Substitutions in a minibinder against a DUF6950 family protein

The target is a DUF6950 family protein from Hyphomicrobiales.

Target sequence: MSRADRLWTFLEPFQGKPIVYDSADGDDCTALCARWVEHEAGFSVPMEPYHSRMEAEALIERHGLVALWDAALADLPVFEVETPSLGDVGLIERMPGVHFGVIFAHNGYSFWRTGEGIRWFSPRPSMIQRVWSF

Starting binder sequence: SMWEVMKKFMEILENMPPEHQIKAAAKMKAAVEAGADPEELMAVLDSLPEEVAQEEESEEEYDPDDVIIIVSNPDNKLTVHIIDEEDFDDVVDQ

All structures and binding effects described here, however plausible, are computed rather than measured.

Trial 1 applies p.Leu13Lys + p.Glu14Asp + p.Asp66Pro + p.Glu85Ala to the starting binder and is predicted to impair binding, so the start remains the working design. In the binder's first helix, Asp14 still meets target His106 and Asn107 but no longer reaches target Trp120, while Lys13 adds contact with target Tyr109. In the fourth helix, Ala85 loses target Met127. Shortening either glutamate could contribute, though neither change is isolated.

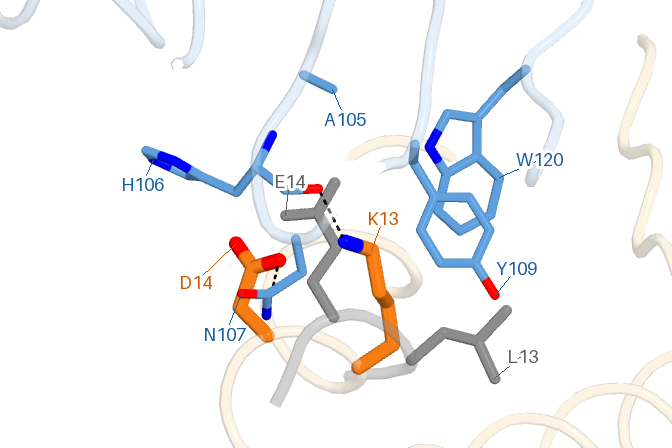
Binder p.Glu14Asp + p.Leu13Lys near target His106, Asn107, Tyr109 and Trp120, with old side chains gray, new ones orange and target residues blue. In every panel, a dashed line is a polar contact in that particular model; some don't hold up in repeat predictions, and the text doesn't count them.

Trial 2, p.Asn73His + p.Phe88Asp + p.Asp89Ser + p.Val92Ala, scores below the working design and is dropped. Binder Phe88, in the fourth helix, lies against target Arg94, Phe100, Trp112, Phe121 and Met127; aspartate keeps only Arg94, with which it forms a salt bridge. Binder Ser89 gives up the existing bridge to that arginine, and Ala92 loses target Trp112. Stripping nonpolar contact from this aromatic patch is a likely cost.

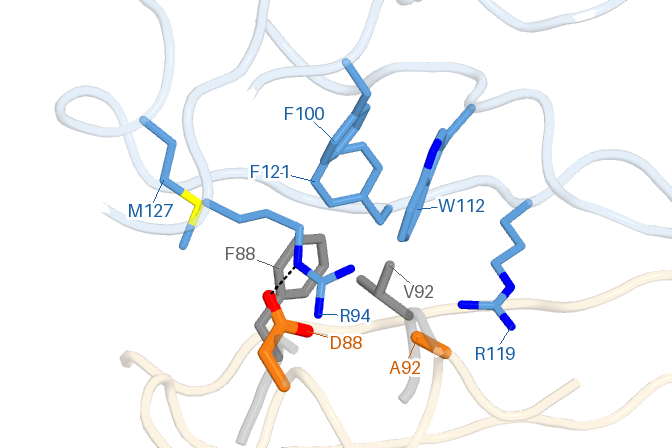
Binder p.Phe88Asp + p.Val92Ala beside target Arg94, Phe100, Trp112 and Phe121.

In trial 3, p.Glu14Tyr + p.Gln21Phe + p.Ile70Phe + p.Glu85Arg is inferior by the score and is not kept. Binder Tyr14 rests on target His106 and Asn107 without the glutamate's hydrogen bonds, and binder Phe21 only grazes target Tyr109. Binder Phe70 has the same partners as the isoleucine, while Arg85 loses target Met127. The added aromatic bulk appears to gain little.

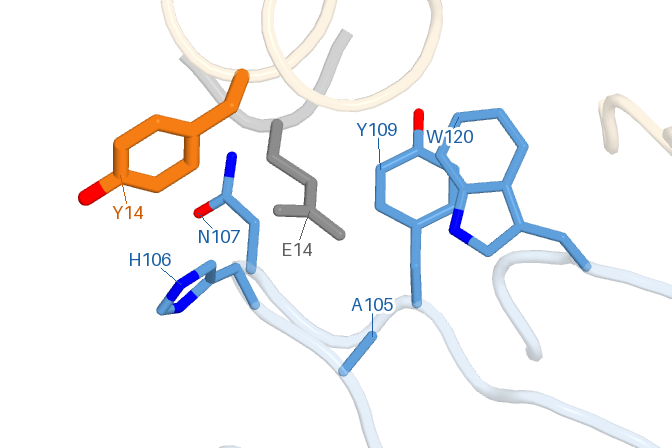
Binder p.Glu14Tyr with target His106, Asn107, Tyr109 and Trp120.

Trial 4, p.Ile68Val + p.Ile69Leu + p.Asp89Asn + p.Val92Ile, scores about level with the working design, which stays. In the binder's first strand, Val68 loses target Phe121 and Met127, while Leu69 preserves the backbone hydrogen bonds to target Ser122. Binder Asn89 replaces the salt bridge to target Arg94 with a bond to its backbone, and binder Ile92 also reaches that arginine. Gains and losses may cancel.

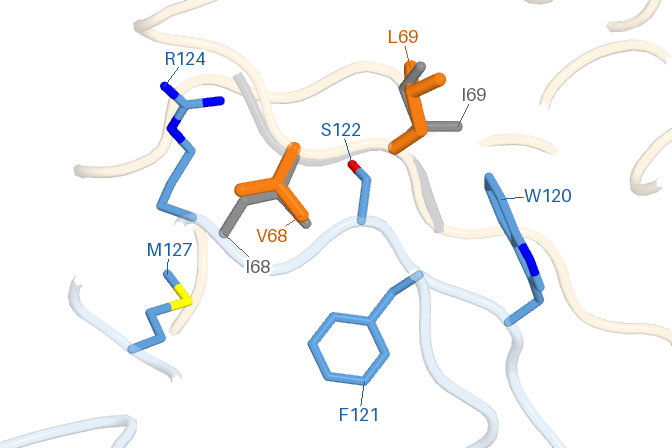
Binder p.Ile68Val + p.Ile69Leu alongside target Phe121, Ser122, Arg124 and Met127.

Trial 5 makes p.Glu14Asp + p.Ile68Glu + p.Ile69Leu + p.Glu85Asn, which is predicted to impair binding and is discarded. Binder Asp14 again falls short of target Trp120. Binder Glu68 forms a salt bridge with target Arg94 but leaves target Phe121, and binder Phe88 loses target Arg94, Phe100 and Trp112. The new charge pair seems a poor exchange for that packing.

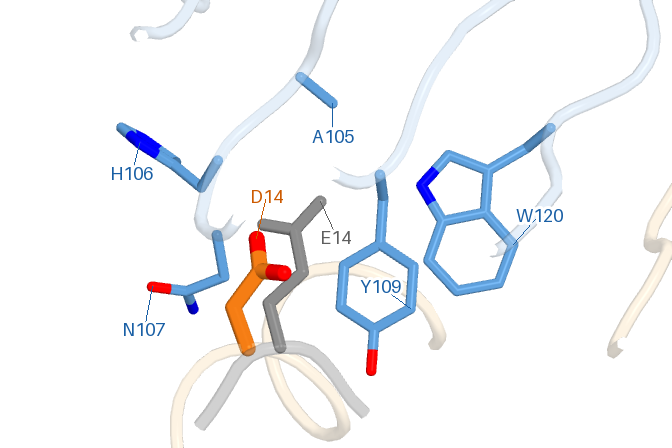
Binder p.Glu14Asp near target His106, Asn107 and Trp120.

With p.Lys7Arg + p.Asn73Thr + p.Pro74Glu + p.Phe88Leu, trial 6 leaves predicted binding about the same and is not adopted. Binder Leu88 retains only target Arg94. Meanwhile binder Arg7 keeps the salt bridge to target Asp5, Thr73 pairs its backbone with that of target Ile118, and Glu74 meets target Glu116. These contacts may compensate for the missing ring, or leucine may simply be tolerated.

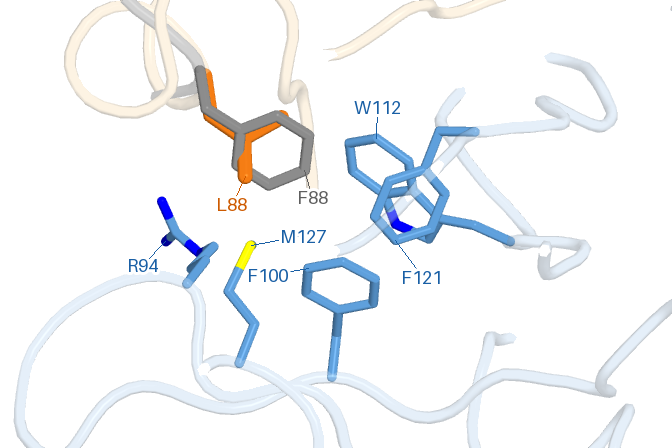
Binder p.Phe88Leu with target Arg94, Phe100, Trp112, Phe121 and Met127.

Trial 7, p.Asp89Lys + p.Val92Tyr, is roughly equivalent by the score, so the working design stands. Near the binder's C terminus, Tyr92 spreads from target Trp112 onto target Arg94 and Phe100. Binder Lys89 loses the salt bridge to target Arg94 but bonds to it through its own backbone. The bridge looks dispensable, at least with the larger ring nearby.

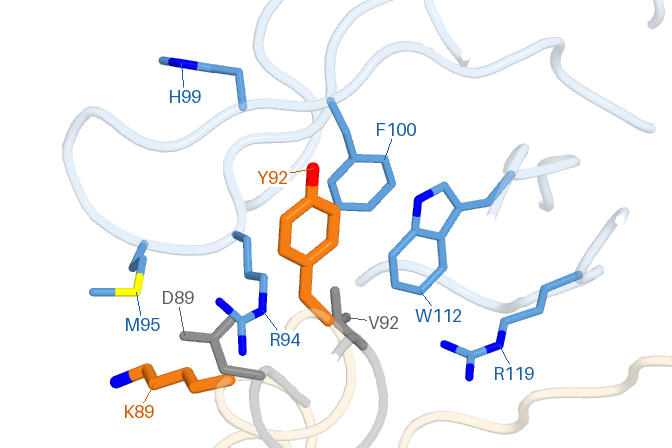
Binder p.Val92Tyr + p.Asp89Lys beside target Arg94, Phe100 and Trp112.

Trial 8 introduces p.Ile69Leu + p.Glu85Met, has little effect on predicted binding and is not carried forward. Binder Leu69 again holds target Ser122 through the main chain, which a similar side chain need not disturb. Binder Met85 keeps target Met127 but loses target Arg124, and binder Ile68 slips away from target Phe121 and Met127 without evident cost.

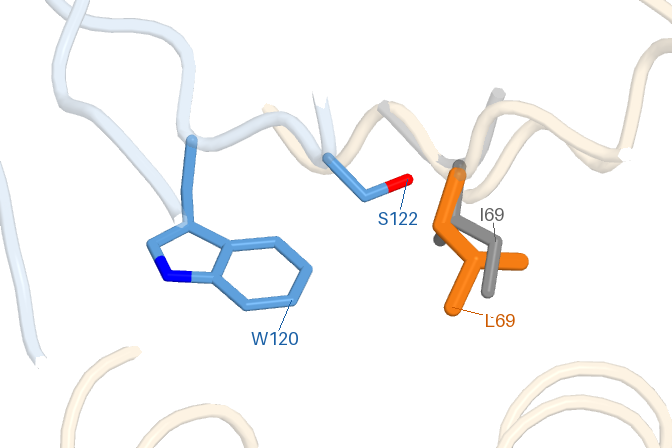
Binder p.Ile69Leu next to target Trp120 and Ser122.

In trial 9, p.Asp65Asn + p.Asn73Glu scores about the same as the working design and does not replace it. Binder loop residue 65 keeps its backbone hydrogen bond to target Arg124, an interaction that requires no side-chain charge. Binder residue 73 only brushes target Gln15 and Ile118 in either form, which may explain the indifference.

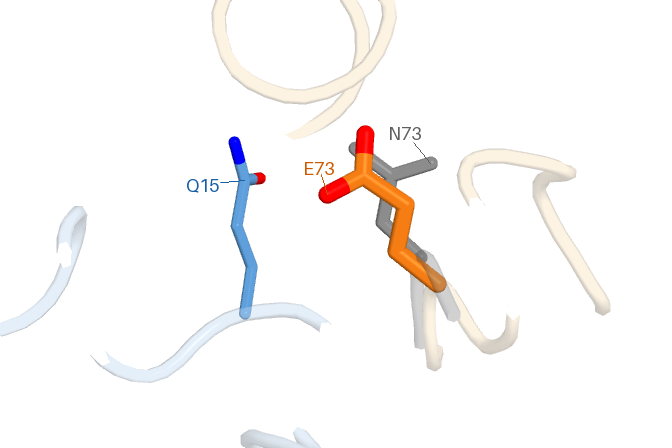
Binder p.Asn73Glu near target Gln15.

Trial 10, p.Met6His + p.Glu14Gly + p.Ile69Asn + p.Asp89Gln, scores far below the working design and is dropped. The binder cannot be placed reliably on the target, so there are no new contacts to explain the result. Glycine removes the binder side chain that met target His106 and Trp120 and may also destabilize the first helix, but any of the substitutions could contribute.

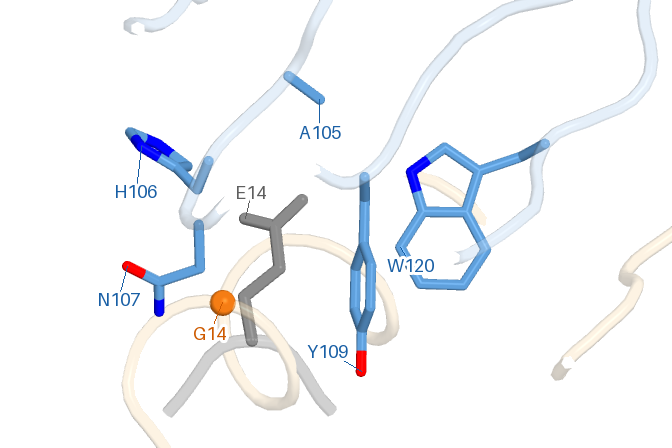
Binder p.Glu14Gly with target His106, Asn107 and Trp120.

Trial 11, p.Gln21Ala + p.Pro74Asn, scores above the working design and takes its place. In the binder's first strand, Asn74 settles against target Glu116, which proline hardly reached. Along that strand, Ser72 gains a hydrogen bond to target Arg119 and Ile69 gains contact with target Trp120. Binder Ala21, in the second helix, forfeits a hydrogen bond to target Tyr109. Removing proline's backbone constraint may let the strand seat better, although neither substitution is tested alone.

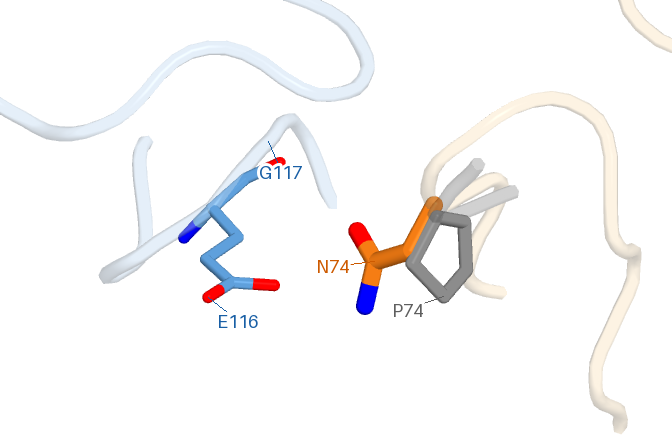
Binder p.Pro74Asn beside target Glu116 and Gly117.

Trial 12 adds p.Trp3Tyr + p.Met10Phe, is predicted to impair binding and is set aside. In the binder's first helix, Tyr3 bonds to the backbone of target Trp8 and Glu12 but loses target Leu11. Binder Phe10 adds target Phe111, while the hydrogen bonds from binder Glu14 to target Trp120 and binder Asn73 to target Gln15 disappear. Tryptophan's broader ring may cover the target helix better, or a rigid phenylalanine may fit awkwardly.

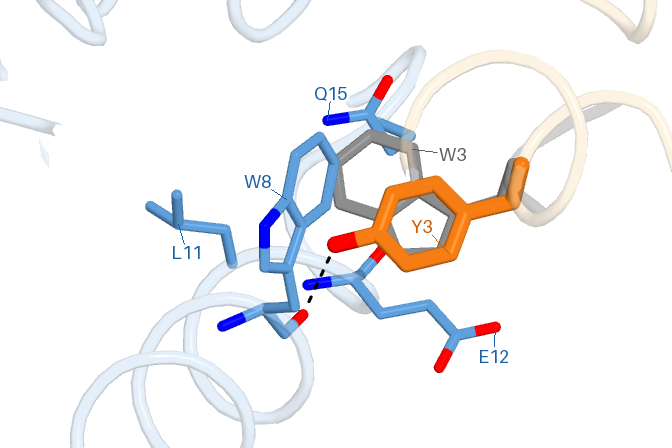
Binder p.Trp3Tyr with target Trp8, Leu11, Glu12 and Gln15.

Trial 13 adds p.Lys7Arg + p.Met10Leu + p.Pro18Glu + p.Val71Ala, is predicted to improve binding and becomes the working design. Binder Arg7 lies against target Asp5 as well as keeping the salt bridge. Binder Leu10 extends from target Trp8 and Trp120 to target Tyr109 and Phe111, an aromatic cluster suited to a nonpolar side chain. In the second helix, binder Glu18 forms a salt bridge with target Arg124, where proline had no lasting contact. Binder Ala71 maintains backbone pairing with target Trp120.

The fuller packing and new charge pair are plausible causes, but their shares cannot be separated. The gain comes even though binder Glu14 loses its hydrogen bond to target Trp120 and binder Asp93 its salt bridge to target Arg94, so neither appears essential.

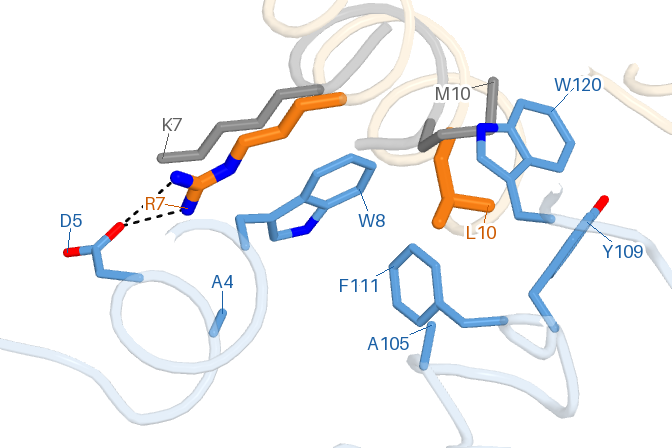
Binder p.Met10Leu + p.Lys7Arg among target Asp5, Trp8, Tyr109, Phe111 and Trp120.

In trial 14, p.Trp3Gln + p.Glu18Gln is inferior by the score and is not kept. Binder Trp3 spans target Trp8, Leu11, Glu12, Gln15 and Ile118, whereas glutamine retains only Trp8. Binder Gln18 trades the salt bridge with target Arg124 for a hydrogen bond to target Tyr109. Both the lost ring and the lost charge could matter.

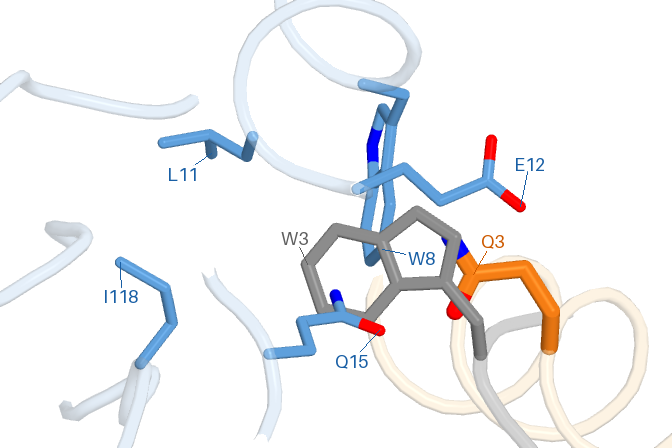
Binder p.Trp3Gln near target Trp8, Leu11, Glu12, Gln15 and Ile118.

Trial 15, p.Ile68Arg + p.Phe88Tyr, scores below the working design, which is retained. Binder Arg68 bonds to the backbone of target Ser122, but leaves target Phe121 and Met127 and brings positive charge close to target Arg124. Binder Tyr88 merely skims target Met127, and binder Glu18 loses its salt bridge. Charge repulsion and a hydroxyl poorly suited to the nonpolar patch are reasonable explanations.

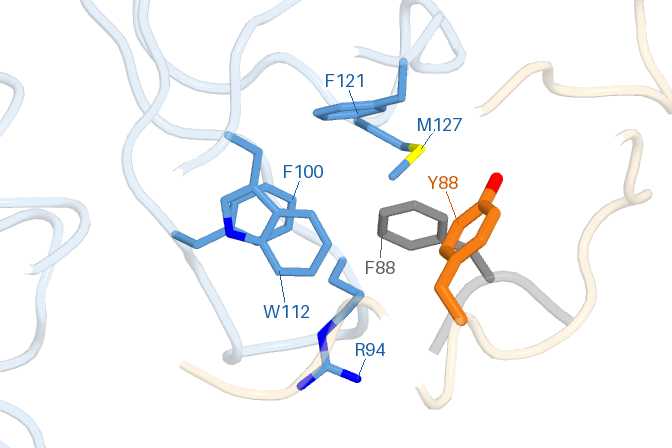
Binder p.Phe88Tyr with target Arg94, Phe100, Trp112, Phe121 and Met127.

Trial 16 makes p.Phe9Val + p.Leu13Trp, which is predicted to impair binding severely and is discarded. Binder Phe9 and Leu13, in the first helix, both lean on target Trp120. Valine has no consistent target contact, and the tryptophan keeps target Trp120 but loses target Tyr109. Binder Leu10 also loses that tyrosine, and binder Met6 and Asp65 lose backbone hydrogen bonds to the target. Shrinking one side chain and enlarging another a turn away may unseat the helix.

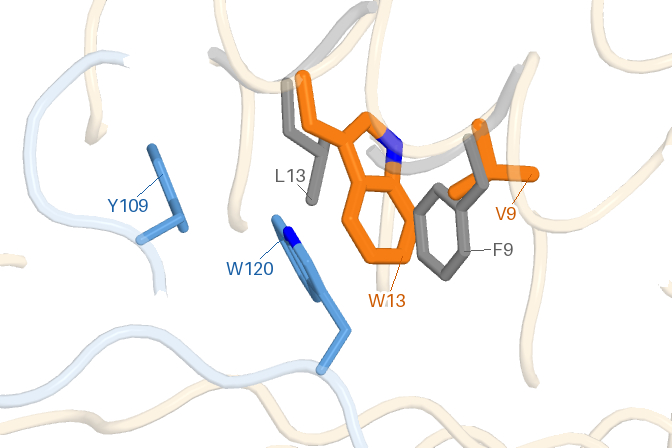
Binder p.Leu13Trp + p.Phe9Val beside target Tyr109 and Trp120.

The best design overall comes from trial 13 and is far superior to the start by the score, with a confidently predicted interface. It carries p.Lys7Arg + p.Met10Leu + p.Pro18Glu + p.Gln21Ala + p.Val71Ala + p.Pro74Asn.

Final binder sequence: SMWEVMRKFLEILENMPEEHAIKAAAKMKAAVEAGADPEELMAVLDSLPEEVAQEEESEEEYDPDDVIIIASNNDNKLTVHIIDEEDFDDVVDQ

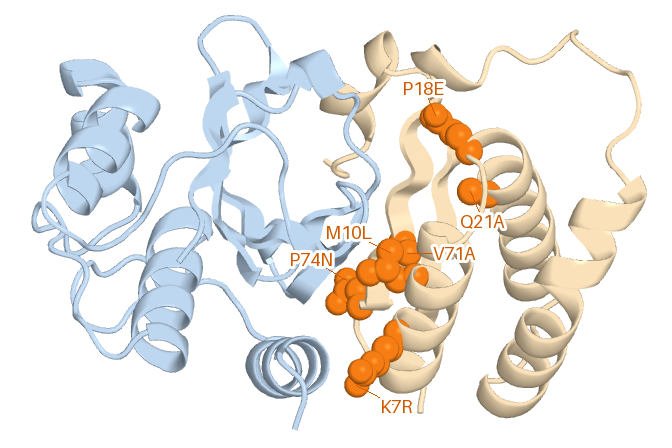
The whole final complex, with the target pale blue, the binder pale orange and side chains that differ from the start as orange spheres.

The predictions favor a binder whose first helix presents a nonpolar face to target Trp8, Tyr109, Phe111 and Trp120, with tryptophan at binder position 3, phenylalanine at 9 and leucines at 10 and 13. Around that face they favor a positive residue at 7 for target Asp5, glutamate at 14 for target His106 and Asn107, and glutamate at 18 for target Arg124. The binder's first strand pairs with target Ser122 and Trp120 through the backbones of positions 69 and 71, where modest aliphatic changes are tolerated. Nonpolar residues at binder positions 68, 88 and 92 suit the patch around target Trp112, Phe121 and Met127, and binder Asn74 is favored together with Ala21.

Because the substitutions come in groups, the warnings are inferences. The predictions weigh against a smaller residue at binder position 3, a small residue at 9 combined with a bulky one at 13, replacing Glu14, either charge at 68, and aspartate or tyrosine at 88.